Side-chain substitutions in a minibinder directed at a cyanobacterial AB hydrolase-1 domain-containing protein

The starting design was an 81-residue minibinder, modelled against an AB hydrolase-1 domain-containing protein from Cyanobacteriota. Its second strand paired with a strand of the target, while its first helix and first strand supplied flanking contacts. All structures and binding outcomes described here were computed, not measured.

Target sequence: MTQILAVHGWAGHAEQWTYWRRLMEQRQWPMQVMERGYGNNTPTRPSWTDKAGPRVVIAHSLGLHFLPEPLLQEATALVLLGCFTTFVPEGRNGRSTQAGLKGMRAALGSEGEEAMLKRFFQRSNQPLSLSACPPSPLLKGISSEGRQRLHDDLILLETCRNFPLGWPSKARVLVIQGGQDAVVHPNSHQQLLDQLGSQVERIHRGPDWGHALITTEVLAVVERWIESL

Starting binder sequence: MDDDDPDESQLALMDRVGRKIAAASPEKQARAAELIERLERRFGVRLEIDVGPSGRRFLSADLRDPEASRRALRRLLRFLR

The predicted pose of the binder on its target:
């Protein structure tokens, strides 16, 4: 029996997956969604229910790096939506990314917090306008624990340099990228592919897609690939 | 117009080809799929045209041999002019 586990990225939430979960369940693919706990939602700790059949991780962005090592280690397939091993490019190409992350950390808990989050969501939704997407529940409130997690996860963005612990080197991998992603630097897109090497079974790029890859179009690609497992 | 920019990244080239495929007529898309099959045999690469729910087509590629993939993508781009 195919099992699916999905995880959102920085400033995301489990409800982003609601439509995907509904359709995956209709295919008889039980889907658990991980909640990091930024807003008022309690963090969740999903688990594989058995080891018979495909165990598929679907990760968006930084979400790949949230997965517990034992869970990731047992995955047989991964779908990487706008993911990376290194978020801040090496050398001078990383300077603006690093400055941006520093500014975002400084804005958390300050008067600039809401404006910073709105700018991040706007960049995440490019080329779509922010008004074309449901508003984030974070704009209605962030718990003190959630704010600490947002801060710590920005540090994780600054410091990640490799696959997370427990990376399953024999798993099949689908990479999905947006050609207009305004969050992940093009060098970080390329570095993921370089580090995956022959493990990447397929890359699917939408030249007009951005970072917001939890969409109906992407779902169709992912479902077709999971069927082929 | 210079379709042969040596500084263009592999991913940027994929994006240009994908936009041209998405904008092409159904007949030209079918001929592009036939050309892709020939290019796969000739260069030993995998390229695919996927269809989204809106009917738009997207390019999917195996990038494990970047030079062969780049040559195949350039041939496809010239056909799509």
């Amino acid at each position: 029996m195919t099992q699916i586990l999905a995880v959102h990225g920085w400033a995301g939430h489990a409800e982003q997956w609601t439509y995907w979960r509904r359709l995956m369940e209709q295919r008889q693919w039980p889907m658990q969604v991980m909640e990091r706990g930024y807003g008022n939602n309690t963090p969740t700790r999903p688990s594989w229910t058995d080891k018979a059949g495909p165990r598929v991780v679907i990760a968006h962005s930084l979400g790949l790096h949230f997965l517990p090592e034992p869970l990731l280690q047992e995955a047989t397939a991964l779908v990487l939506l706008g993911c990376f091993t290194t978020f801040v490019p090496e050398g001078r190409n990383g300077r603006s990314t690093q400055a941006g992350l520093k500014g975002m950390r400084a804005a958390l808990g300050s008067e600039g917090e809401e404006a910073m989050l709105k700018r991040f969501f706007q960049r995440s939704n490019q080329p779509l306008s922010l008004s074309a997407c449901p508003p984030s529940p974070l704009l209605k409130g962030i718990s003190s624990e959630g704010r600490q997690r947002l801060h710590d996860d920005l540090i994780l963005l600054e410091t990640c340099r490799n696959f997370p612990l427990g990376w399953p080197s024999k798993a099949r991998v689908l990479v999905i990228q947006g050609g207009q992603d305004a969050v992940v630097h093009p060098n970080s897109h390329q570095q993921l592919l370089d580090q995956l090497g022959s493990q990447v079974e397929r890359i699917h790029r939408g030249p007009d897609w951005g970072h917001a890859l939890i969409t109906t179009e992407v779902l169709a690609v992912v479902e077709r690939w999971i069927e082929s497992l | 117009m210079d379709d042969d920019d040596p500084d263009e990244s592999q991913l940027a080239l994929m994006d240009r080809v994908g936009r041209k495929i998405a904008a092409a007529s159904p007949e030209k898309q079918a001929r592009a799929a036939e050309l892709i099959e020939r290019l796969e045999r000739r260069f030993g690469v995998r390229l695919e045209i996927d269809v989204g729910p809106s009917g738009r087509r997207f390019l999917s590629a195996d990038l494990r041999d970047p030079e062969a993939s780049r040559r195949a993508l350039r041939r496809l781009l010239r056909f799509l002019r």

On the binder's first helix, Leu11 lay against target His189, Leu193 and Arg205, while Asp15 and Arg19 formed salt bridges with target Arg205 and Asp208, respectively. On the first strand, Glu48 paired with target Arg202 and Asp50 with target Arg224. Binder Phe58 covered target His204, Trp209 and Glu217, and the backbone of Ala61 hydrogen-bonded to that of target Ile203. Each design was made from the best so far, termed the incumbent. Residues belong to the binder unless assigned to the target.

1. When Arg56→Ser was put into the binder, predicted affinity rose. Arg56, on the second strand, had only grazed target Asp208, and serine made no persistent contact. Phe58 also lost its packing against target His204. These contacts did not explain the gain, but the design became the incumbent.

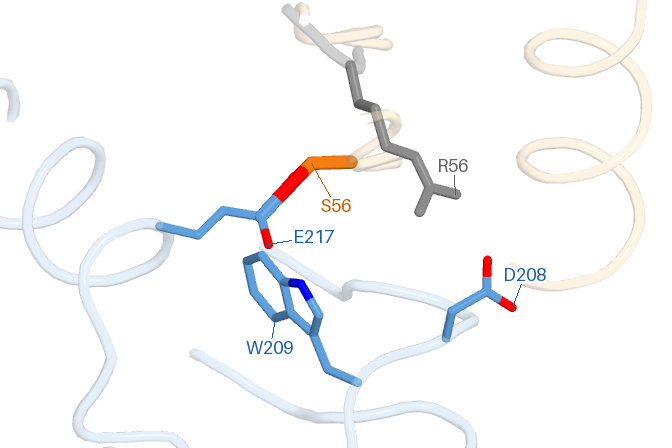
Arg56→Ser near target Asp208, Trp209 and Glu217, with the old side chain in gray, the new in orange and target residues in blue. Here and below, any dashes link polar atoms that lie close in one sampled model; some don't hold up in repeat predictions, and the text doesn't count them.

2. With Gly52→Phe in place, the binder was predicted to underperform the incumbent. The first-strand glycine had made no lasting contact, whereas the ring reached target Glu217 and Val221. The added packing may have been outweighed by crowding a carboxylate or losing glycine's backbone freedom. Gly52 was retained.

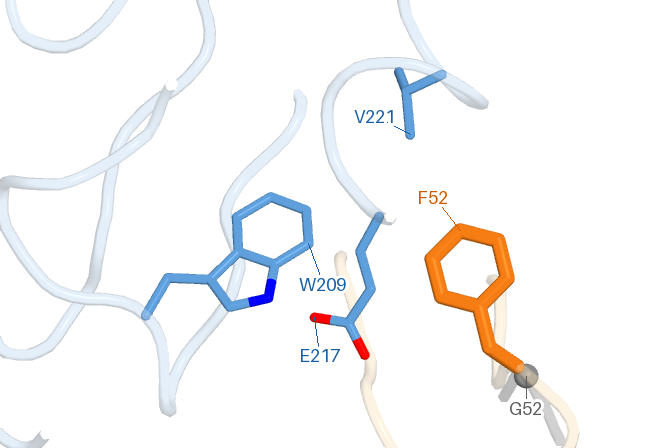
Gly52→Phe beside target Trp209, Glu217 and Val221.

3. For Asp15→Gln, the computed binding verdict was strongly unfavorable. Asp15 had rested against target Arg205 and Pro207, forming a salt bridge with the arginine; the variant could not be placed reliably. Glutamine is longer and uncharged, which suggested that the ion pair helped anchor the first helix. Asp15 stayed.

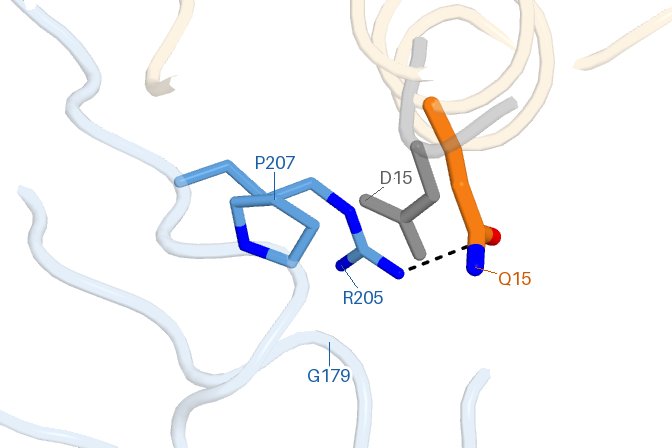
Asp15→Gln with target Gly179, Arg205 and Pro207.

4. Introducing Phe58→Glu lowered predicted affinity. The second-strand phenylalanine had packed against target Trp209 and Val221. Glutamate kept the tryptophan contact but brought a negative charge close to target Glu217, making repulsion a plausible cause. The substitution was discarded.

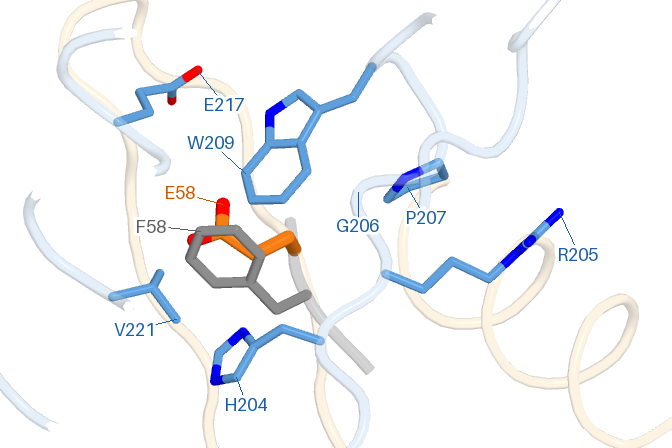
Phe58→Glu among target His204, Trp209, Glu217 and Val221.

5. Carrying Arg57→Leu, the binder roughly matched the incumbent in predicted binding. Arg57, on the second strand, had skimmed the target from Arg205 to Asp208, and leucine brushed only target Gly206 and Pro207. Pro53 gained contact with target Thr216, and Phe58 with target His204, without evident benefit. The arginine appeared peripheral, and the incumbent stood.

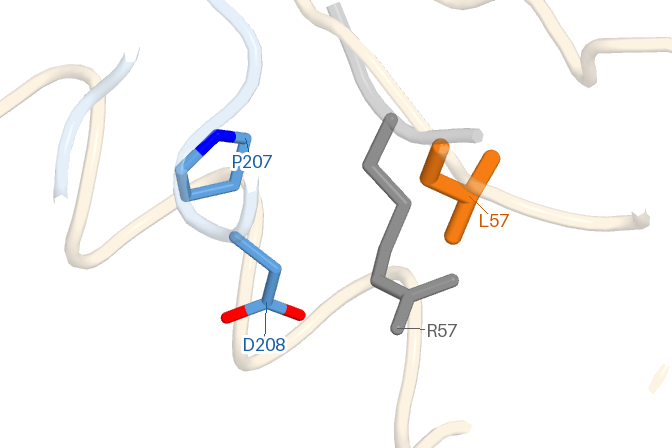
Arg57→Leu near target Pro207 and Asp208.

6. The computed verdict on Leu11→Asp with Glu48→Tyr was strongly unfavorable. No dependable binding arrangement emerged. One substitution put a charge where leucine had met target His189, Leu193 and Arg205; the other removed the acid paired with target Arg202. Either could have been responsible, and neither was kept.

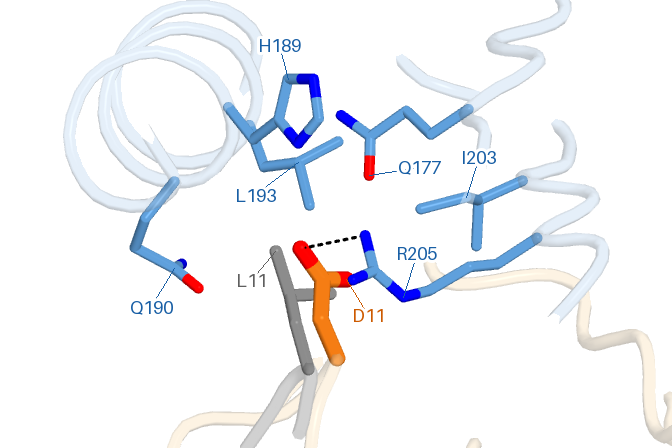
Leu11→Asp with target His189, Leu193, Ile203 and Arg205.

7. When Leu11→Phe was introduced alone, predicted affinity fell sharply. The binder's placement became uncertain even though the side chain remained hydrophobic. The site formed by target His189, Leu193 and Arg205 therefore seemed selective for shape, accommodating branched leucine better than a rigid ring. Leu11 remained.

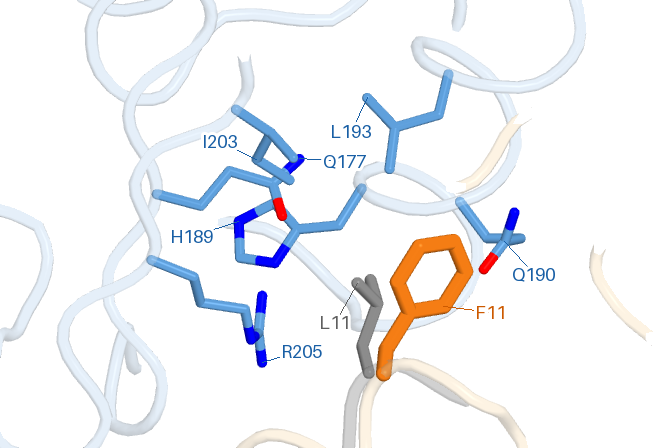
Leu11→Phe, laid onto the earlier design's pose, with target His189, Leu193, Ile203 and Arg205.

8. With Gln10→Glu and Glu67→Pro in place, modelled binding fell below the incumbent's. Neither position, in the first and third helices respectively, engaged the target steadily before or after. Met14 gained packing against target Arg205 as Asp15 lost it. Proline might have disturbed its helix, but the contacts offered no clear explanation. Both substitutions were dropped.

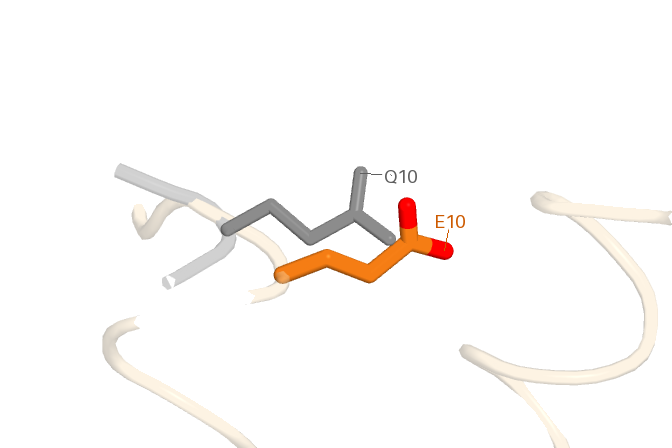
Gln10→Glu, with no target residue near enough to be drawn.

9. For Phe58→Ser, the predicted binding verdict was favorable. The ring had touched target Trp209 and Val221; serine kept the former contact and both packed against and hydrogen-bonded to target His204. A small hydroxyl group apparently suited this partly polar site. The design became the incumbent, although Asp15 lost packing against target Arg205, and Arg19 lost its hydrogen bond to the target Pro207 backbone and its salt bridge with target Asp208.

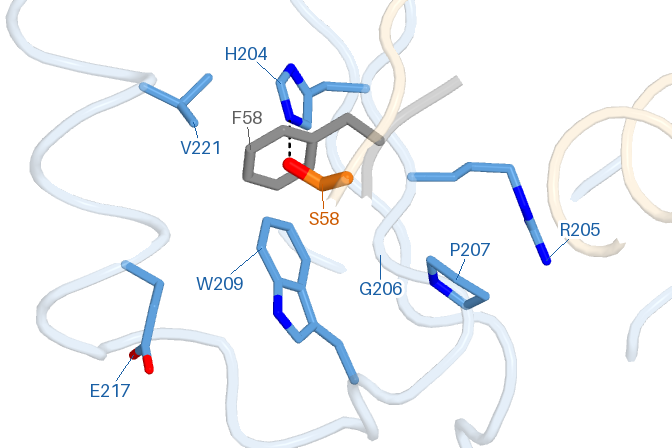
Phe58→Ser among target His204, Trp209, Glu217 and Val221.

10. Putting Leu11→Trp and Arg46→Glu into the binder greatly reduced predicted affinity. Loop residue Arg46 had lain against the like-charged target Arg202, so charge reversal was chemically plausible, yet no reliable complex resulted. Tryptophan may have overfilled the site at target His189, Leu193 and Arg205, consistent with the phenylalanine result, although the two substitutions were not separated. Both were rejected.

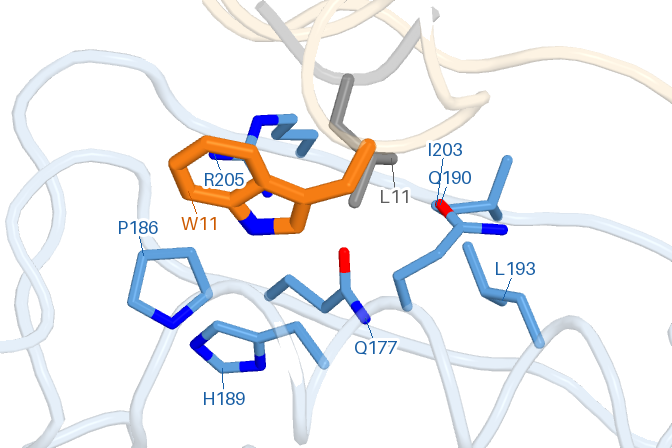
Leu11→Trp with target Pro186, His189, Leu193, Ile203 and Arg205.

11. With Asp15→Leu and Asp50→Gln, the binder was predicted to fall far short of the incumbent. The pair removed the acids bridging to target Arg205 and Arg224, and left the binding mode unresolved. The result echoed the earlier replacement of Asp15 but could not establish the part played by position 50. The incumbent was unchanged.

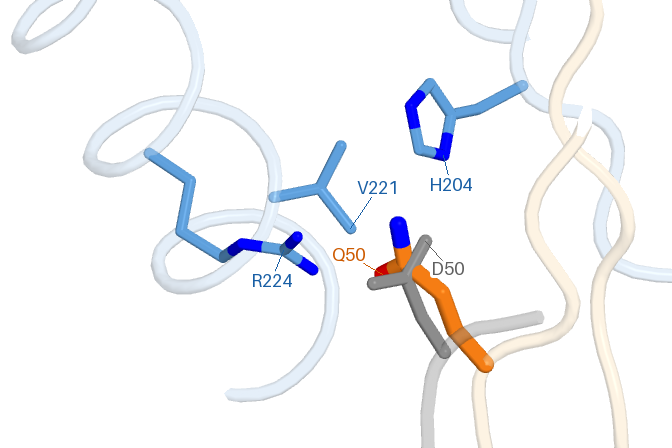
Asp50→Gln beside target His204, Val221 and Arg224.

12. The modelled verdict on Ser60→Tyr was strongly unfavorable. Like the second-strand serine, tyrosine hydrogen-bonded to target Arg202 and lay against target His204, and it added packing against the arginine. Met14, however, lost contact with target Ile203. The bulky ring may have shifted the binder, though these modest changes scarcely explained so large a decline. Ser60 was kept.

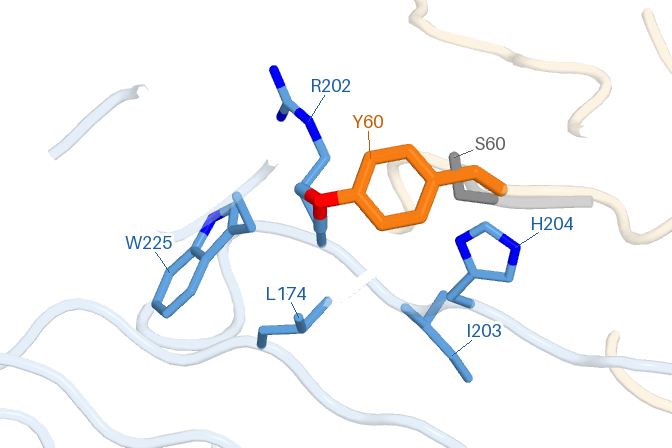
Ser60→Tyr with target Arg202, Ile203, His204 and Trp225.

13. When Ser58→Gln and Leu63→Val were introduced, expected affinity dropped steeply. Glutamine still touched target His204 but lacked serine's hydrogen bond to it and the contact with target Trp209. In the loop, the shorter valine retained target Val200 while losing target Leu193 and Ile203. Both losses could have contributed, and the design was set aside.

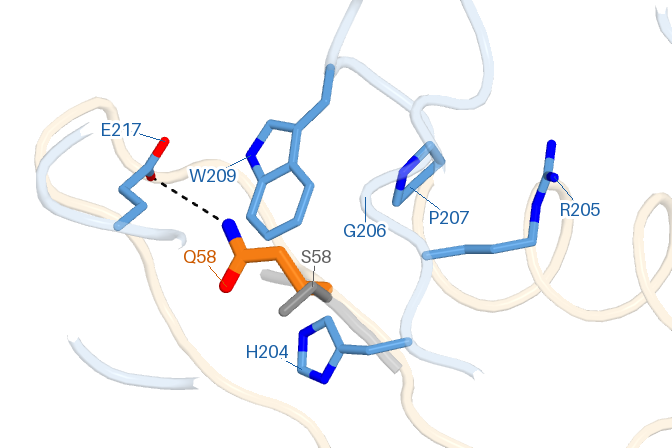
Ser58→Gln near target His204, Trp209 and Glu217.

14. Bearing Leu11→Met and Leu59→Glu, the binder trailed the incumbent widely in computed binding. Leu11 had nestled against target His189, Leu193 and Arg205, and second-strand Leu59 had shared a backbone hydrogen bond with that arginine. The variant had no well-defined position on the target. Altered helix packing or a charge that unsettled the strand might have been responsible; neither substitution was carried forward.

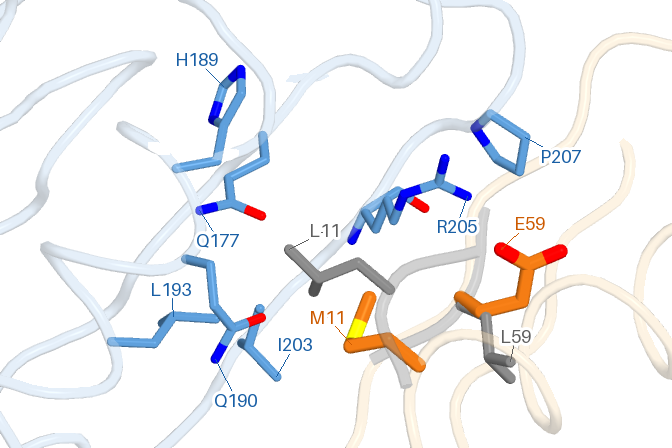
Leu11→Met and Leu59→Glu with target His189, Leu193, Ile203, Arg205 and Pro207.

15. For Asp50→Val, the computed binding verdict was strongly favorable. Valine preserved the packing against target His204 and gave up the salt bridge to target Arg224, which paired with Glu48 instead. Met14 gained contact with target Arg205, and Ser54 a backbone hydrogen bond to target Glu217. Being β-branched, valine may have steadied the first strand while offering the histidine a nonpolar surface. This design became the incumbent.

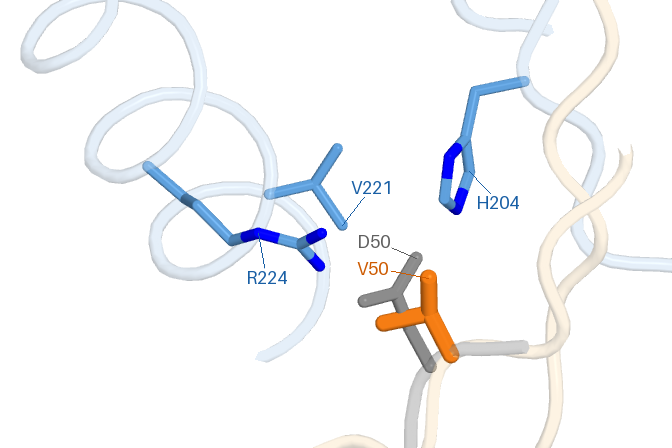
Asp50→Val beside target His204, Val221 and Arg224.

16. Adding Ser69→Thr and Arg70→Lys raised predicted affinity. Both positions lay in the third helix and lacked stable target contacts before and after. Leu11 gained packing against target Ile203, suggesting an indirect adjustment that could not be assigned to either substitution. Both were carried forward.

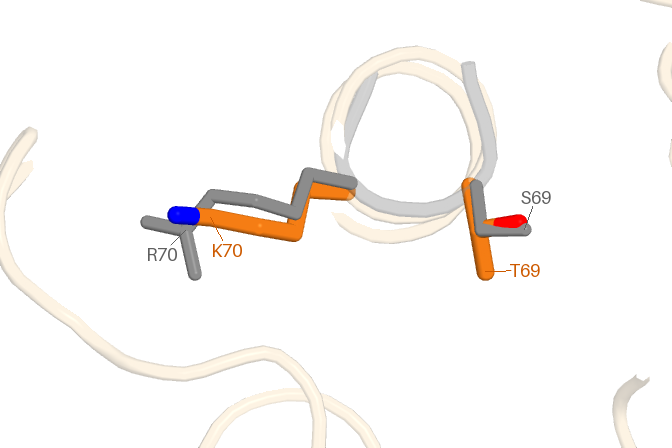
Ser69→Thr and Arg70→Lys, with no target residue near enough to be drawn.

17. With Asp15→Asn and Val50→Pro in place, the binder was predicted to underperform the incumbent by a large margin. Asparagine touched and hydrogen-bonded to target Arg205 but could not form a salt bridge. Proline, which lacks a backbone amide hydrogen, lost valine's contact with target His204, and Pro53 and Ser54 disengaged from target Glu217. Arg19 regained its bonds to target Pro207 and Asp208, and Glu48 its bridge to target Arg202. These apparently could not offset the missing charge, a distorted strand, or both, and the design was rejected.

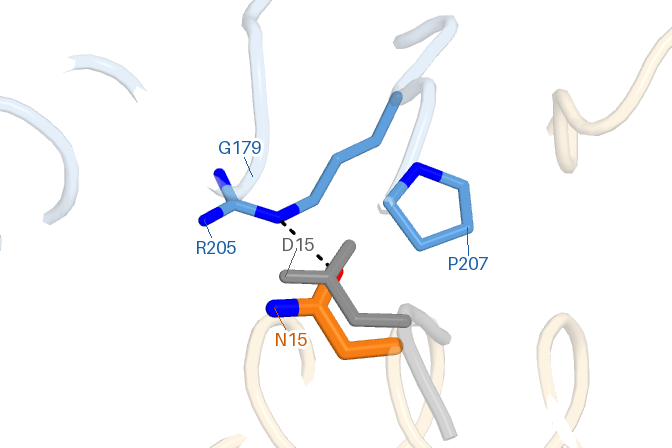
Asp15→Asn with target Gly179, Arg205 and Pro207.

Design 16 was the best overall, with predicted binding far better than that of the starting design. It combined Asp50→Val, Arg56→Ser, Phe58→Ser, Ser69→Thr and Arg70→Lys.

Final binder sequence: MDDDDPDESQLALMDRVGRKIAAASPEKQARAAELIERLERRFGVRLEIVVGPSGSRSLSADLRDPEATKRALRRLLRFLR

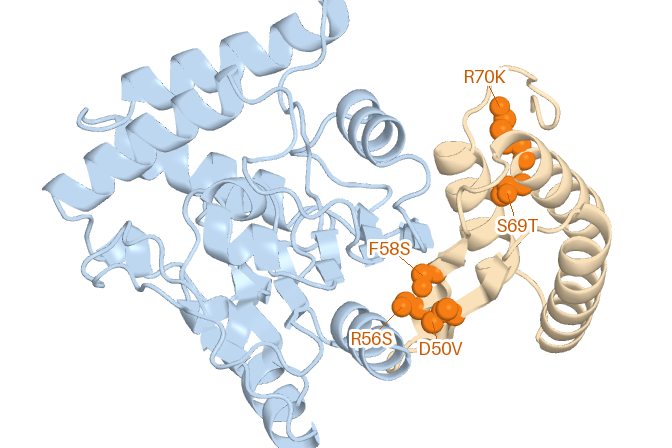
The final complex, with the target in pale blue, the binder in pale orange and side chains differing from the start as orange spheres.

On the first helix, the predictions favored leucine at position 11, fitted against target His189, Leu193, Ile203 and Arg205, and a short acid at 15 to pair with target Arg205. The backbones of Leu59 and Ala61 bonded to the target strand, and Leu63 covered the hydrophobic target residues Leu193, Val200 and Ile203. Around target His204, compact side chains were preferred: valine at 50 and hydrogen-bonding serines at 58 and 60. In the final model, Ser54 and Ser56 also hydrogen-bonded to target Glu217, and Glu48 paired with target Arg224. The predictions argued against aromatic bulk at 11, 52 and 60, against neutralizing Asp15, and against an acid at 58 beside target Glu217.